# Shaping a minibinder for a DUF2069 protein

The surface our binder covers is mostly helical, lined with leucines and aromatic rings and fringed by charged side chains. It belongs to a DUF2069 domain-containing protein from Vibrionaceae. Every structure and every effect on binding we discuss is computed rather than measured.

Here is the target: MPNSHAIDMAPTTKLWLRTAQIGHFALLAWVLLWHSVISPAAEINPWFLTIAWSVPLLFPIKGLLAQKPYTFAWANFILLLYFLHSLTLVYVDEGERALAIIELLITSITFISNTLYSRLRGRELGLKLKKLSEYKHEEEQRFGS

And here is our starting binder, two helices in 79 residues: DEIIEKIEKLLEKFLKILLKLFKSYLKYELKKKAKKNGKKDEKVEEQVEKILKIFSKFLKILFEINEKIFLSFVKYYNQ

The two are predicted to dock like this:
Amino acid sequence: MPNSHAIDMAPTTKLWLRTAQIGHFALLAWVLLWHSVISPAAEINPWFLTIAWSVPLLFPIKGLLAQKPYTFAWANFILLLYFLHSLTLVYVDEGERALAIIELLITSITFISNTLYSRLRGRELGLKLKKLSEYKHEEEQRFGS
Amino acid sequence: DEIIEKIEKLLEKFLKILLKLFKSYLKYELKKKAKKNGKKDEKVEEQVEKILKIFSKFLKILFEINEKIFLSFVKYYNQ
């Protein structure tokens, strides 16, 4: 399907779309703020860490804005890195735990929203195509005898 | 179908790399904390294995849920 916008979106699906978009950009803003301003790294170049945690979140942006459900599905694989980072620091760190809890919350909400949007929108698109396919099968059955 | 099997194998490789990265990062952070507190490296390894088991199971569950959704899109677009 080259144009997902051609099929009407249910209100529930749209809610998860907006939540997922807000969550993704909130996570991007949070990692930028965390590693550049709030708690820049002392042991390594703070710009390196800021870039390292920001760049993976940039890859899905085009697809997220285009509302392509496929993009939300693969963006979740990127979010696993942020689960890894936040969970480790929540458990271990003494000075950045609050920052990690916020990251974990944003990542969790975004992951859930991505999952729900991709499932719900995928069903909507699949149901539309299934109805078209069923129509063609009915024509073939009527004329094939 | 060959494409789907190839992507599935790449995703499994991704999971293996992710879990290795998790172990390394957890170990690094626990060693840093233990060095600050003067604890032995042996206790760090015990903590790493205990927490890795719990968090890796969590990450595997999230990965598997998302893998099913993603592969369904791959199948749909290749029909």
């Amino acid at each position: 399907m080259p144009n997902s916008h051609a099929i009407d979106m249910a209100p529930t699906t749209k809610l998860w779309l907006r939540t997922a978009q807000i969550g993704h950009f909130a996570l991007l803003a949070w990692v930028l703020l965390w590693h550049s301003v709030i708690s820049p790294a002392a042991e390594i170049n703070p710009w390196f860490l800021t870039i390292a945690w920001s760049v993976p979140l940039l890859f899905p942006i085009k697809g997220l804005l285009a509302q392509k459900p496929y993009t939300f599905a693969w963006a979740n694989f990127i979010l696993l890195l942020y689960f890894l980072h936040s969970l480790t620091l929540v458990y271990v760190d003494e000075g950045e735990r609050a920052l990690a809890i916020i990251e974990l919350l944003i990542t969790s909400i975004t992951f859930i929203s991505n999952t729900l949007y991709s499932r719900l929108r995928g069903r909507e698109l699949g149901l539309k195509l299934k109805k078209l396919s069923e129509y063609k099968h009915e024509e073939e059955q009527r004329f094939g005898s | 179908d060959e494409i789907i099997e190839k992507i599935e194998k790449l995703l499994e490789k991704f999971l293996k790399i992710l879990l290795k990265l998790f172990k390394s990062y957890l170990k690094y952070e626990l060693k840093k904390k233990a060095k600050k507190n003067g604890k032995k490296d042996e206790k760090v390894e015990e903590q790493v294995e205990k927490i890795l088991k719990i968090f890796s199971k969590f990450l595997k569950i999230l990965f598997e849920i998302n893998e099913k959704i993603f592969l369904s899109f791959v199948k749909y677009y290749n029909q």

Each step mutates the current lead, the best design so far, and is judged against it.

## Step 1: Asp1Ser + Tyr76Ala

Asp1Ser + Tyr76Ala is predicted to be advantageous. Binder position 1 has no lasting contact before or after, and alanine gives up the tyrosine's contact with target Leu129, so the contacts don't explain the gain. We carry both mutations forward.

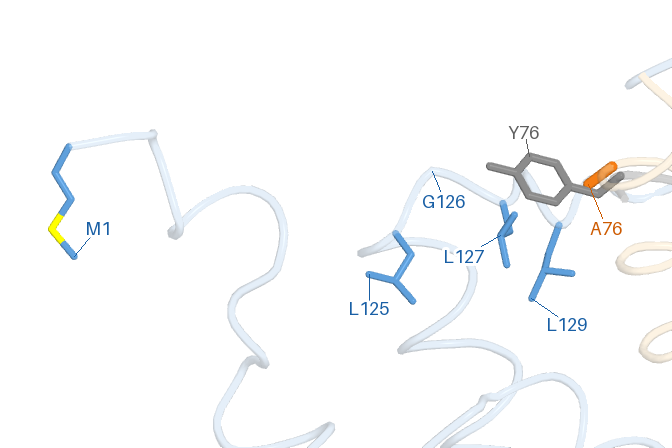
Tyr76Ala near target Leu127 and Leu129, with the old side chain gray, the new one orange and target residues blue. Here and below, any dashes link polar atoms that lie close in one sampled model; only those that persist from model to model count as bonds in the text.

## Step 2: Phe55Asn + Phe73His

The prediction for Phe55Asn + Phe73His is damaging. Asparagine still meets target Leu87 and Tyr91, but offers them less nonpolar surface. Histidine keeps target Pro69 and Tyr70, loses Ala73 and Gly122, and hydrogen-bonds to the Ser118 backbone. This step alone cannot separate the two effects.

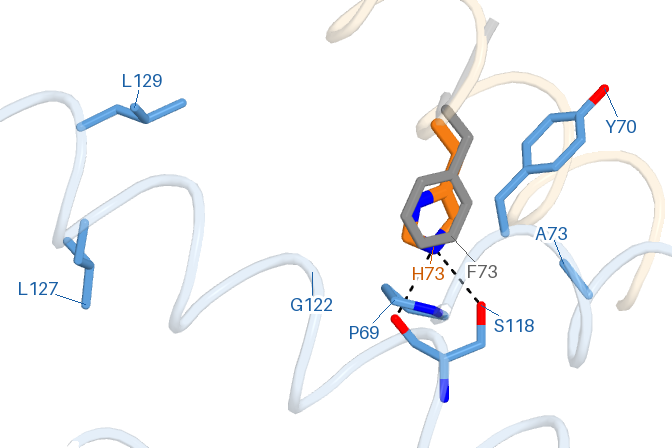
Phe73His beside target Pro69, Tyr70 and Ser118.

## Step 3: Phe22Gly + Phe73Met

Phe22Gly + Phe73Met is predicted to be tolerated, and without a gain the current lead stays. Glycine nearly lets go of target Leu84, but binder Leu59 picks it up, perhaps compensating. Methionine retains target Pro69, Tyr70 and Ser118.

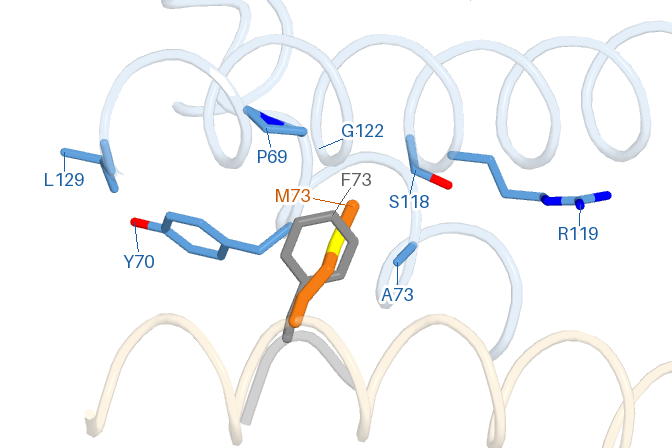
Phe73Met with target Pro69, Tyr70 and Ser118.

## Step 4: Tyr25Glu + Leu30Arg

With Tyr25Glu + Leu30Arg, the predicted effect is severely damaging. Glutamate takes the tyrosine's place against target Leu84, His85 and Thr88, while arginine abandons target Val92. Burying a charge and losing a nonpolar contact may both contribute.

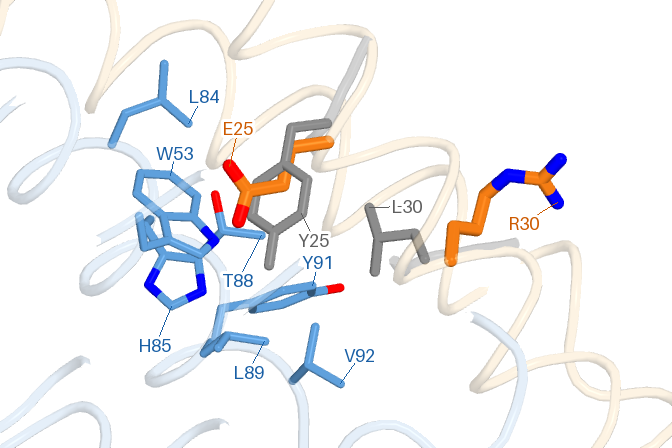
Tyr25Glu + Leu30Arg near target Leu84, His85, Thr88 and Val92.

## Step 5: Leu18Lys + Leu59Phe

Leu18Lys + Leu59Phe is predicted to be very damaging. Binder Leu18 nestles against target Leu80 and Leu81; lysine instead hydrogen-bonds to the target's Phe77 backbone. Binder position 59 extends its reach from target Phe83 to Leu84 and Leu87. A charge among leucines is the likelier problem, though crowding is possible.

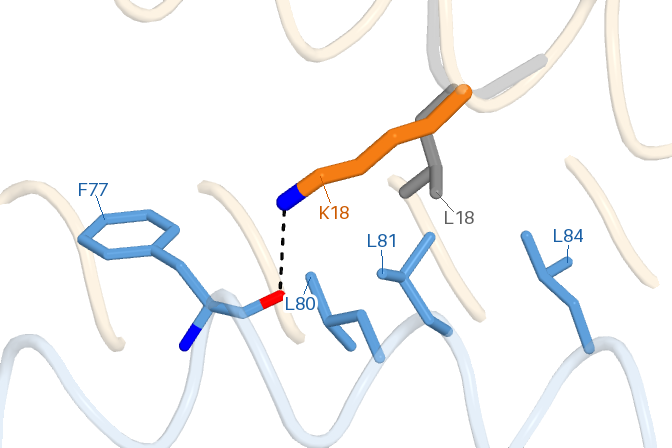
Leu18Lys among target Phe77, Leu80 and Leu81.

## Step 6: Phe22Leu + Phe73His

Phe22Leu + Phe73His comes out as advantageous in the prediction and becomes the current lead. Leucine preserves the contact with target Leu84. Histidine again rests on target Pro69 and Tyr70, trading some packing for a hydrogen bond to the Ser118 backbone. Binder Lys33 and Gln47 gain hydrogen bonds to the target's Asp93 backbone and Tyr91, respectively. Since step 2 shares this histidine, Phe55Asn now looks like the culprit there.

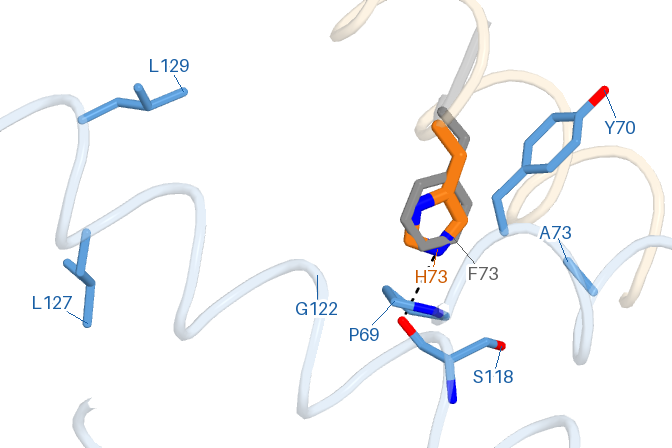
Phe73His alongside target Pro69, Tyr70 and Ser118.

## Step 7: Lys9Glu + Leu30Val

For Lys9Glu + Leu30Val, the prediction is neutral, so neither is kept. Binder position 9 stays out of steady contact. The shorter valine loses target Tyr91 and only grazes Val92, apparently at little cost.

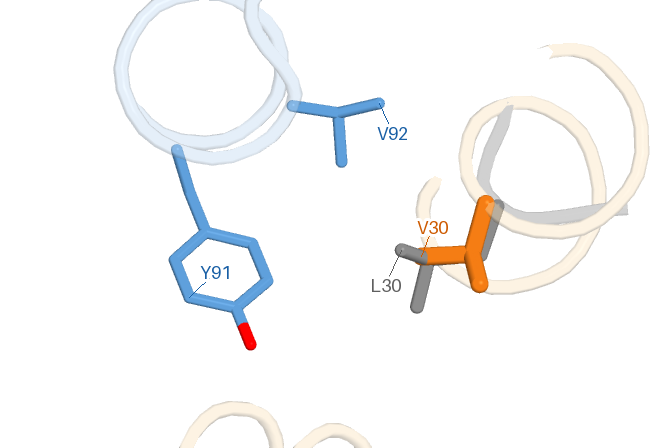
Leu30Val near target Tyr91 and Val92.

## Step 8: Leu26Val + Glu29His

Leu26Val + Glu29His is predicted to be tolerated, leaving the current lead in place. Valine settles onto target Thr88, which leucine only brushes. Histidine replaces a like-charge pairing with target Glu94 by a hydrogen bond. However, binder Lys32 and Lys33 lose their hold on that glutamate, possibly cancelling the benefit.

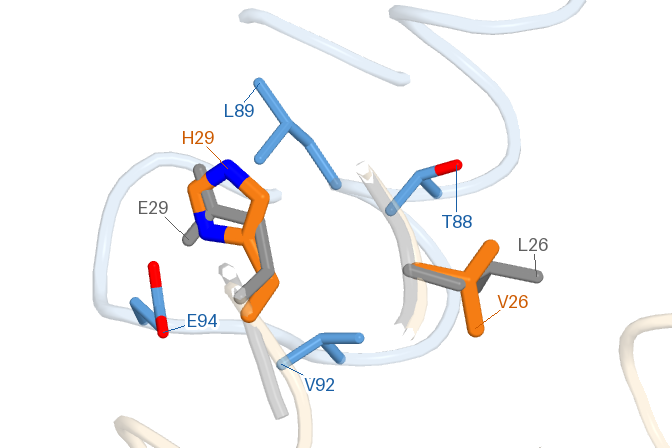
Leu26Val + Glu29His with target Thr88, Leu89, Val92 and Glu94.

## Step 9: Leu22Glu + Phe63Trp

Next is Leu22Glu + Phe63Trp, predicted to be highly damaging. Glutamate stays on target Leu84 and adds hydrogen bonds to His85 and Thr88; tryptophan keeps target Phe77 and Leu80. Yet the whole binder shifts, and its Leu18 leaves target Leu80 and Leu84. The new charge or the extra bulk may not fit the original arrangement.

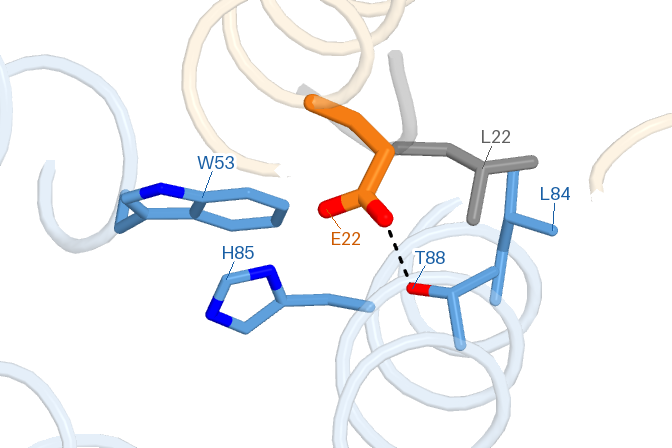
Leu22Glu near target Leu84, His85 and Thr88, with the old binder superimposed on the new pose.

## Step 10: Glu29Gln + Leu30Phe

Glu29Gln + Leu30Phe makes no clear predicted difference and is left behind. Both positions keep their packing, together covering target Thr88, Leu89, Tyr91 and Val92. Glutamine removes the like charge beside target Glu94, but binder Lys32 loses its salt bridge there, perhaps an even trade.

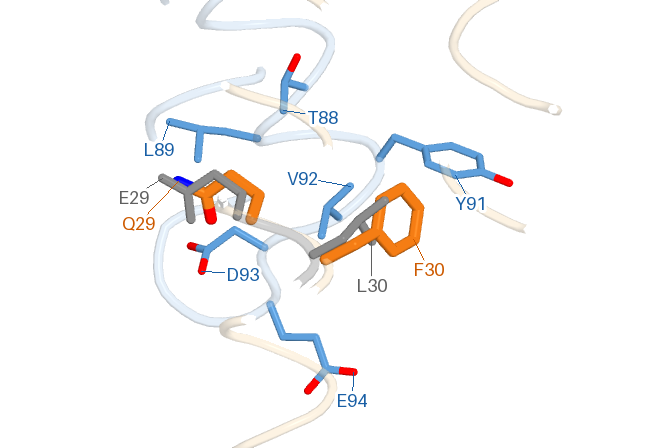
Glu29Gln + Leu30Phe beside target Thr88, Tyr91, Val92 and Glu94.

## Step 11: Lys68Glu + Ile69Glu

Lys68Glu + Ile69Glu is tolerated in the prediction, but not adopted. Binder position 68 has no stable contact either way. Position 69 exchanges target Thr115 for hydrogen bonds to Ser118 and the Arg119 backbone, plus a salt bridge with Arg119. These may only repay the cost of shedding water.

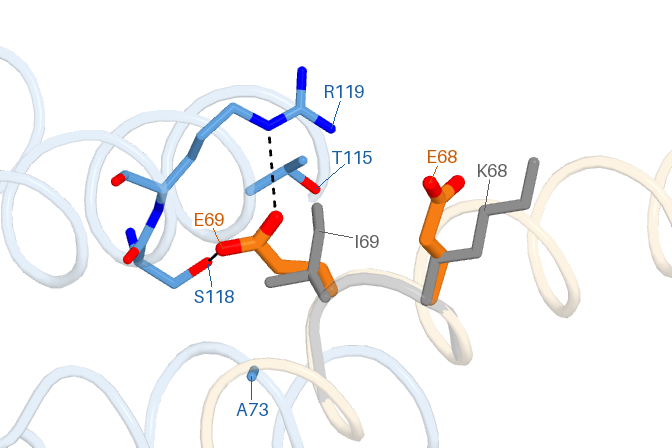
Lys68Glu + Ile69Glu near target Thr115, Ser118 and Arg119.

## Step 12: Leu59Lys + Asn66Met

Leu59Lys + Asn66Met is predicted to be severely damaging. Binder Asn66 hydrogen-bonds to target Asn76 and the Ala73 backbone; methionine loses both bonds, keeping only contact with target Phe77. Lysine, like leucine, skims target Leu80, but brings a charge. The binder shifts, and either mutation could be responsible.

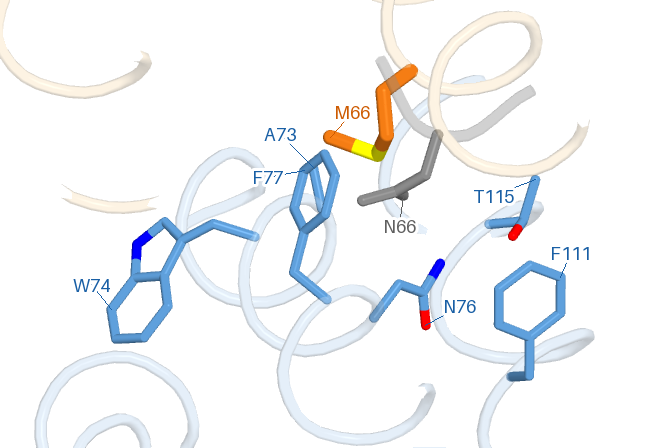
Asn66Met with target Ala73, Asn76 and Phe77.

## Step 13: Leu26Lys + Phe55Trp

Now take Leu26Lys + Phe55Trp, computed to be very damaging. Lysine loses a faint contact with target Thr88. Tryptophan keeps target Leu87 but not Tyr91, and binder Leu30 and Lys33 stop packing against target Val92. The larger ring may fit poorly, although we cannot clear the lysine.

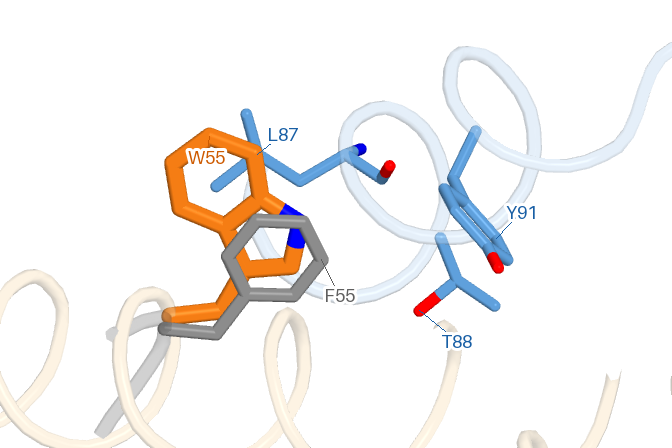
Phe55Trp beside target Leu87, Thr88 and Tyr91.

## Step 14: Leu26Trp + Phe58Ile

The predicted effect of Leu26Trp + Phe58Ile is strongly damaging. Tryptophan turns a glancing contact with target Thr88 into a hydrogen bond and also reaches Tyr91 and Val92. Isoleucine, however, loses the phenylalanine's contacts with target Phe83 and Leu87. That loss may dominate, or the tryptophan may disturb its neighbours.

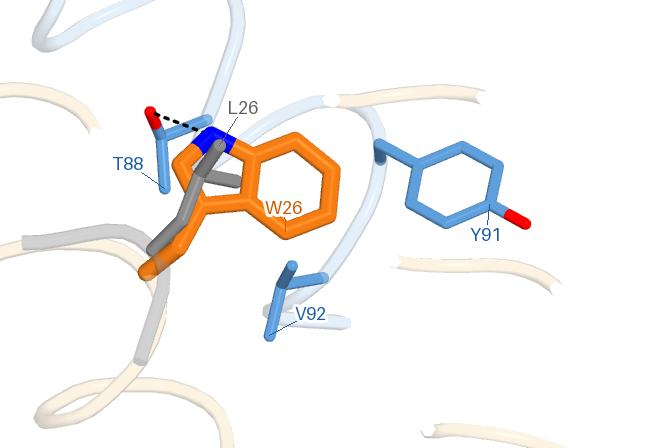
Leu26Trp with target Thr88, Tyr91 and Val92.

## Step 15: Phe14Glu + Phe55Tyr

Phe14Glu + Phe55Tyr is predicted to be tolerated, and the current lead stands. Glutamate surrenders the contact with target Phe77. Tyrosine retains target Leu87 and Tyr91 and adds a hydrogen bond to the Leu87 backbone. The effects may offset each other, or both be small.

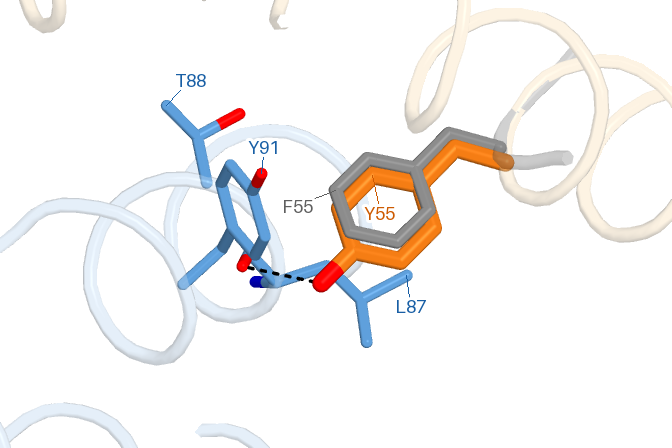
Phe55Tyr beside target Leu87, Thr88 and Tyr91.

## Step 16: Lys33Glu + Leu62Glu

Lys33Glu + Leu62Glu is predicted to be highly damaging. In the current lead, Lys33 engages the target's Val92 to Glu94 stretch, and Leu62 sits against target Leu80, Phe83 and Phe111. The variant cannot be placed reliably, so its contacts are unknown. Glutamate could be unwelcome at either site, one acidic and the other oily.

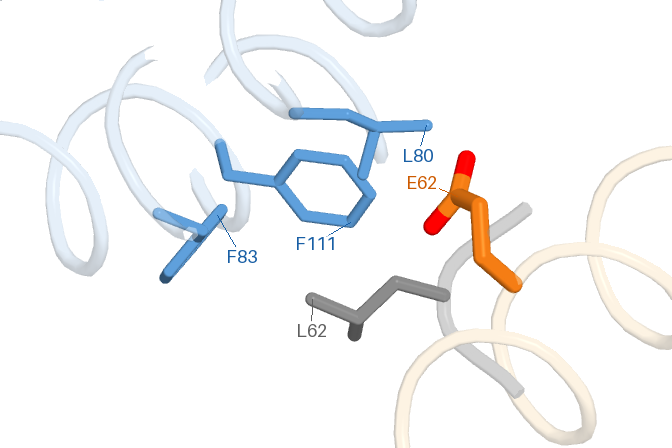
Leu62Glu near target Leu80, Phe83 and Phe111, with the variant superimposed on the earlier design's pose.

## Step 17: Lys33Glu + Glu67Tyr

Lys33Glu + Glu67Tyr is neutral in the prediction and is not kept. Binder position 33 loses its hydrogen bonds but still touches target Val92, while position 67 only grazes target Phe77, as before. With Lys33Glu tolerated here, we can infer that Leu62Glu probably drives the damage in step 16.

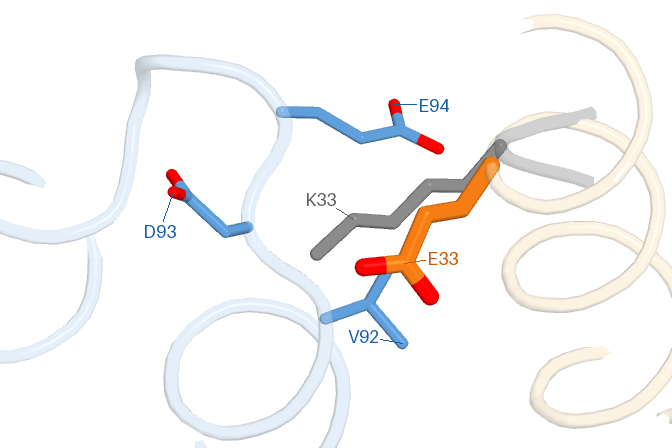
Lys33Glu near target Val92, Asp93 and Glu94.

## What this target wants

The best design carries Asp1Ser + Phe22Leu + Phe73His + Tyr76Ala, from steps 1 and 6. It is predicted to improve on the start, and its interface is modelled with confidence.

Its sequence is: SEIIEKIEKLLEKFLKILLKLLKSYLKYELKKKAKKNGKKDEKVEEQVEKILKIFSKFLKILFEINEKIFLSHVKAYNQ

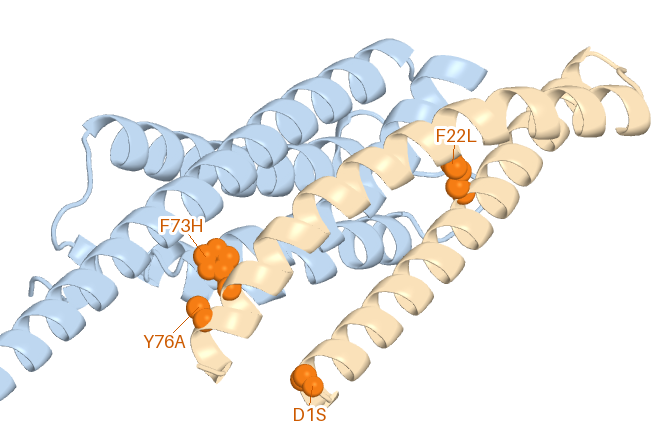
The final complex, target pale blue and binder pale orange, with side chains that differ from the start as orange spheres.

The predictions favor a hydrophobic face across both binder helices, though paired mutations make single-position lessons tentative. On the first helix, Leu18, Leu22 and Tyr25 cover the target around Leu84. On the second, they favor phenylalanine or tyrosine at 55 against target Leu87 and Tyr91, and binder Phe58 and Leu62 against target Phe83. Binder Phe63 and the untested Phe70 cover target Phe77.

Polar side chains appear to suit binder Asn66 and His73, which both reach target backbone. Binder positions 29, 33 and 69 accept different chemistry, without clear gains.

The predictions argue against charges at binder positions 18, 22, 25 and especially 62, asparagine or tryptophan at 55, and giving up Phe58 or Asn66. They favor preserving the nonpolar core over adding hydrogen bonds or salt bridges at its edge.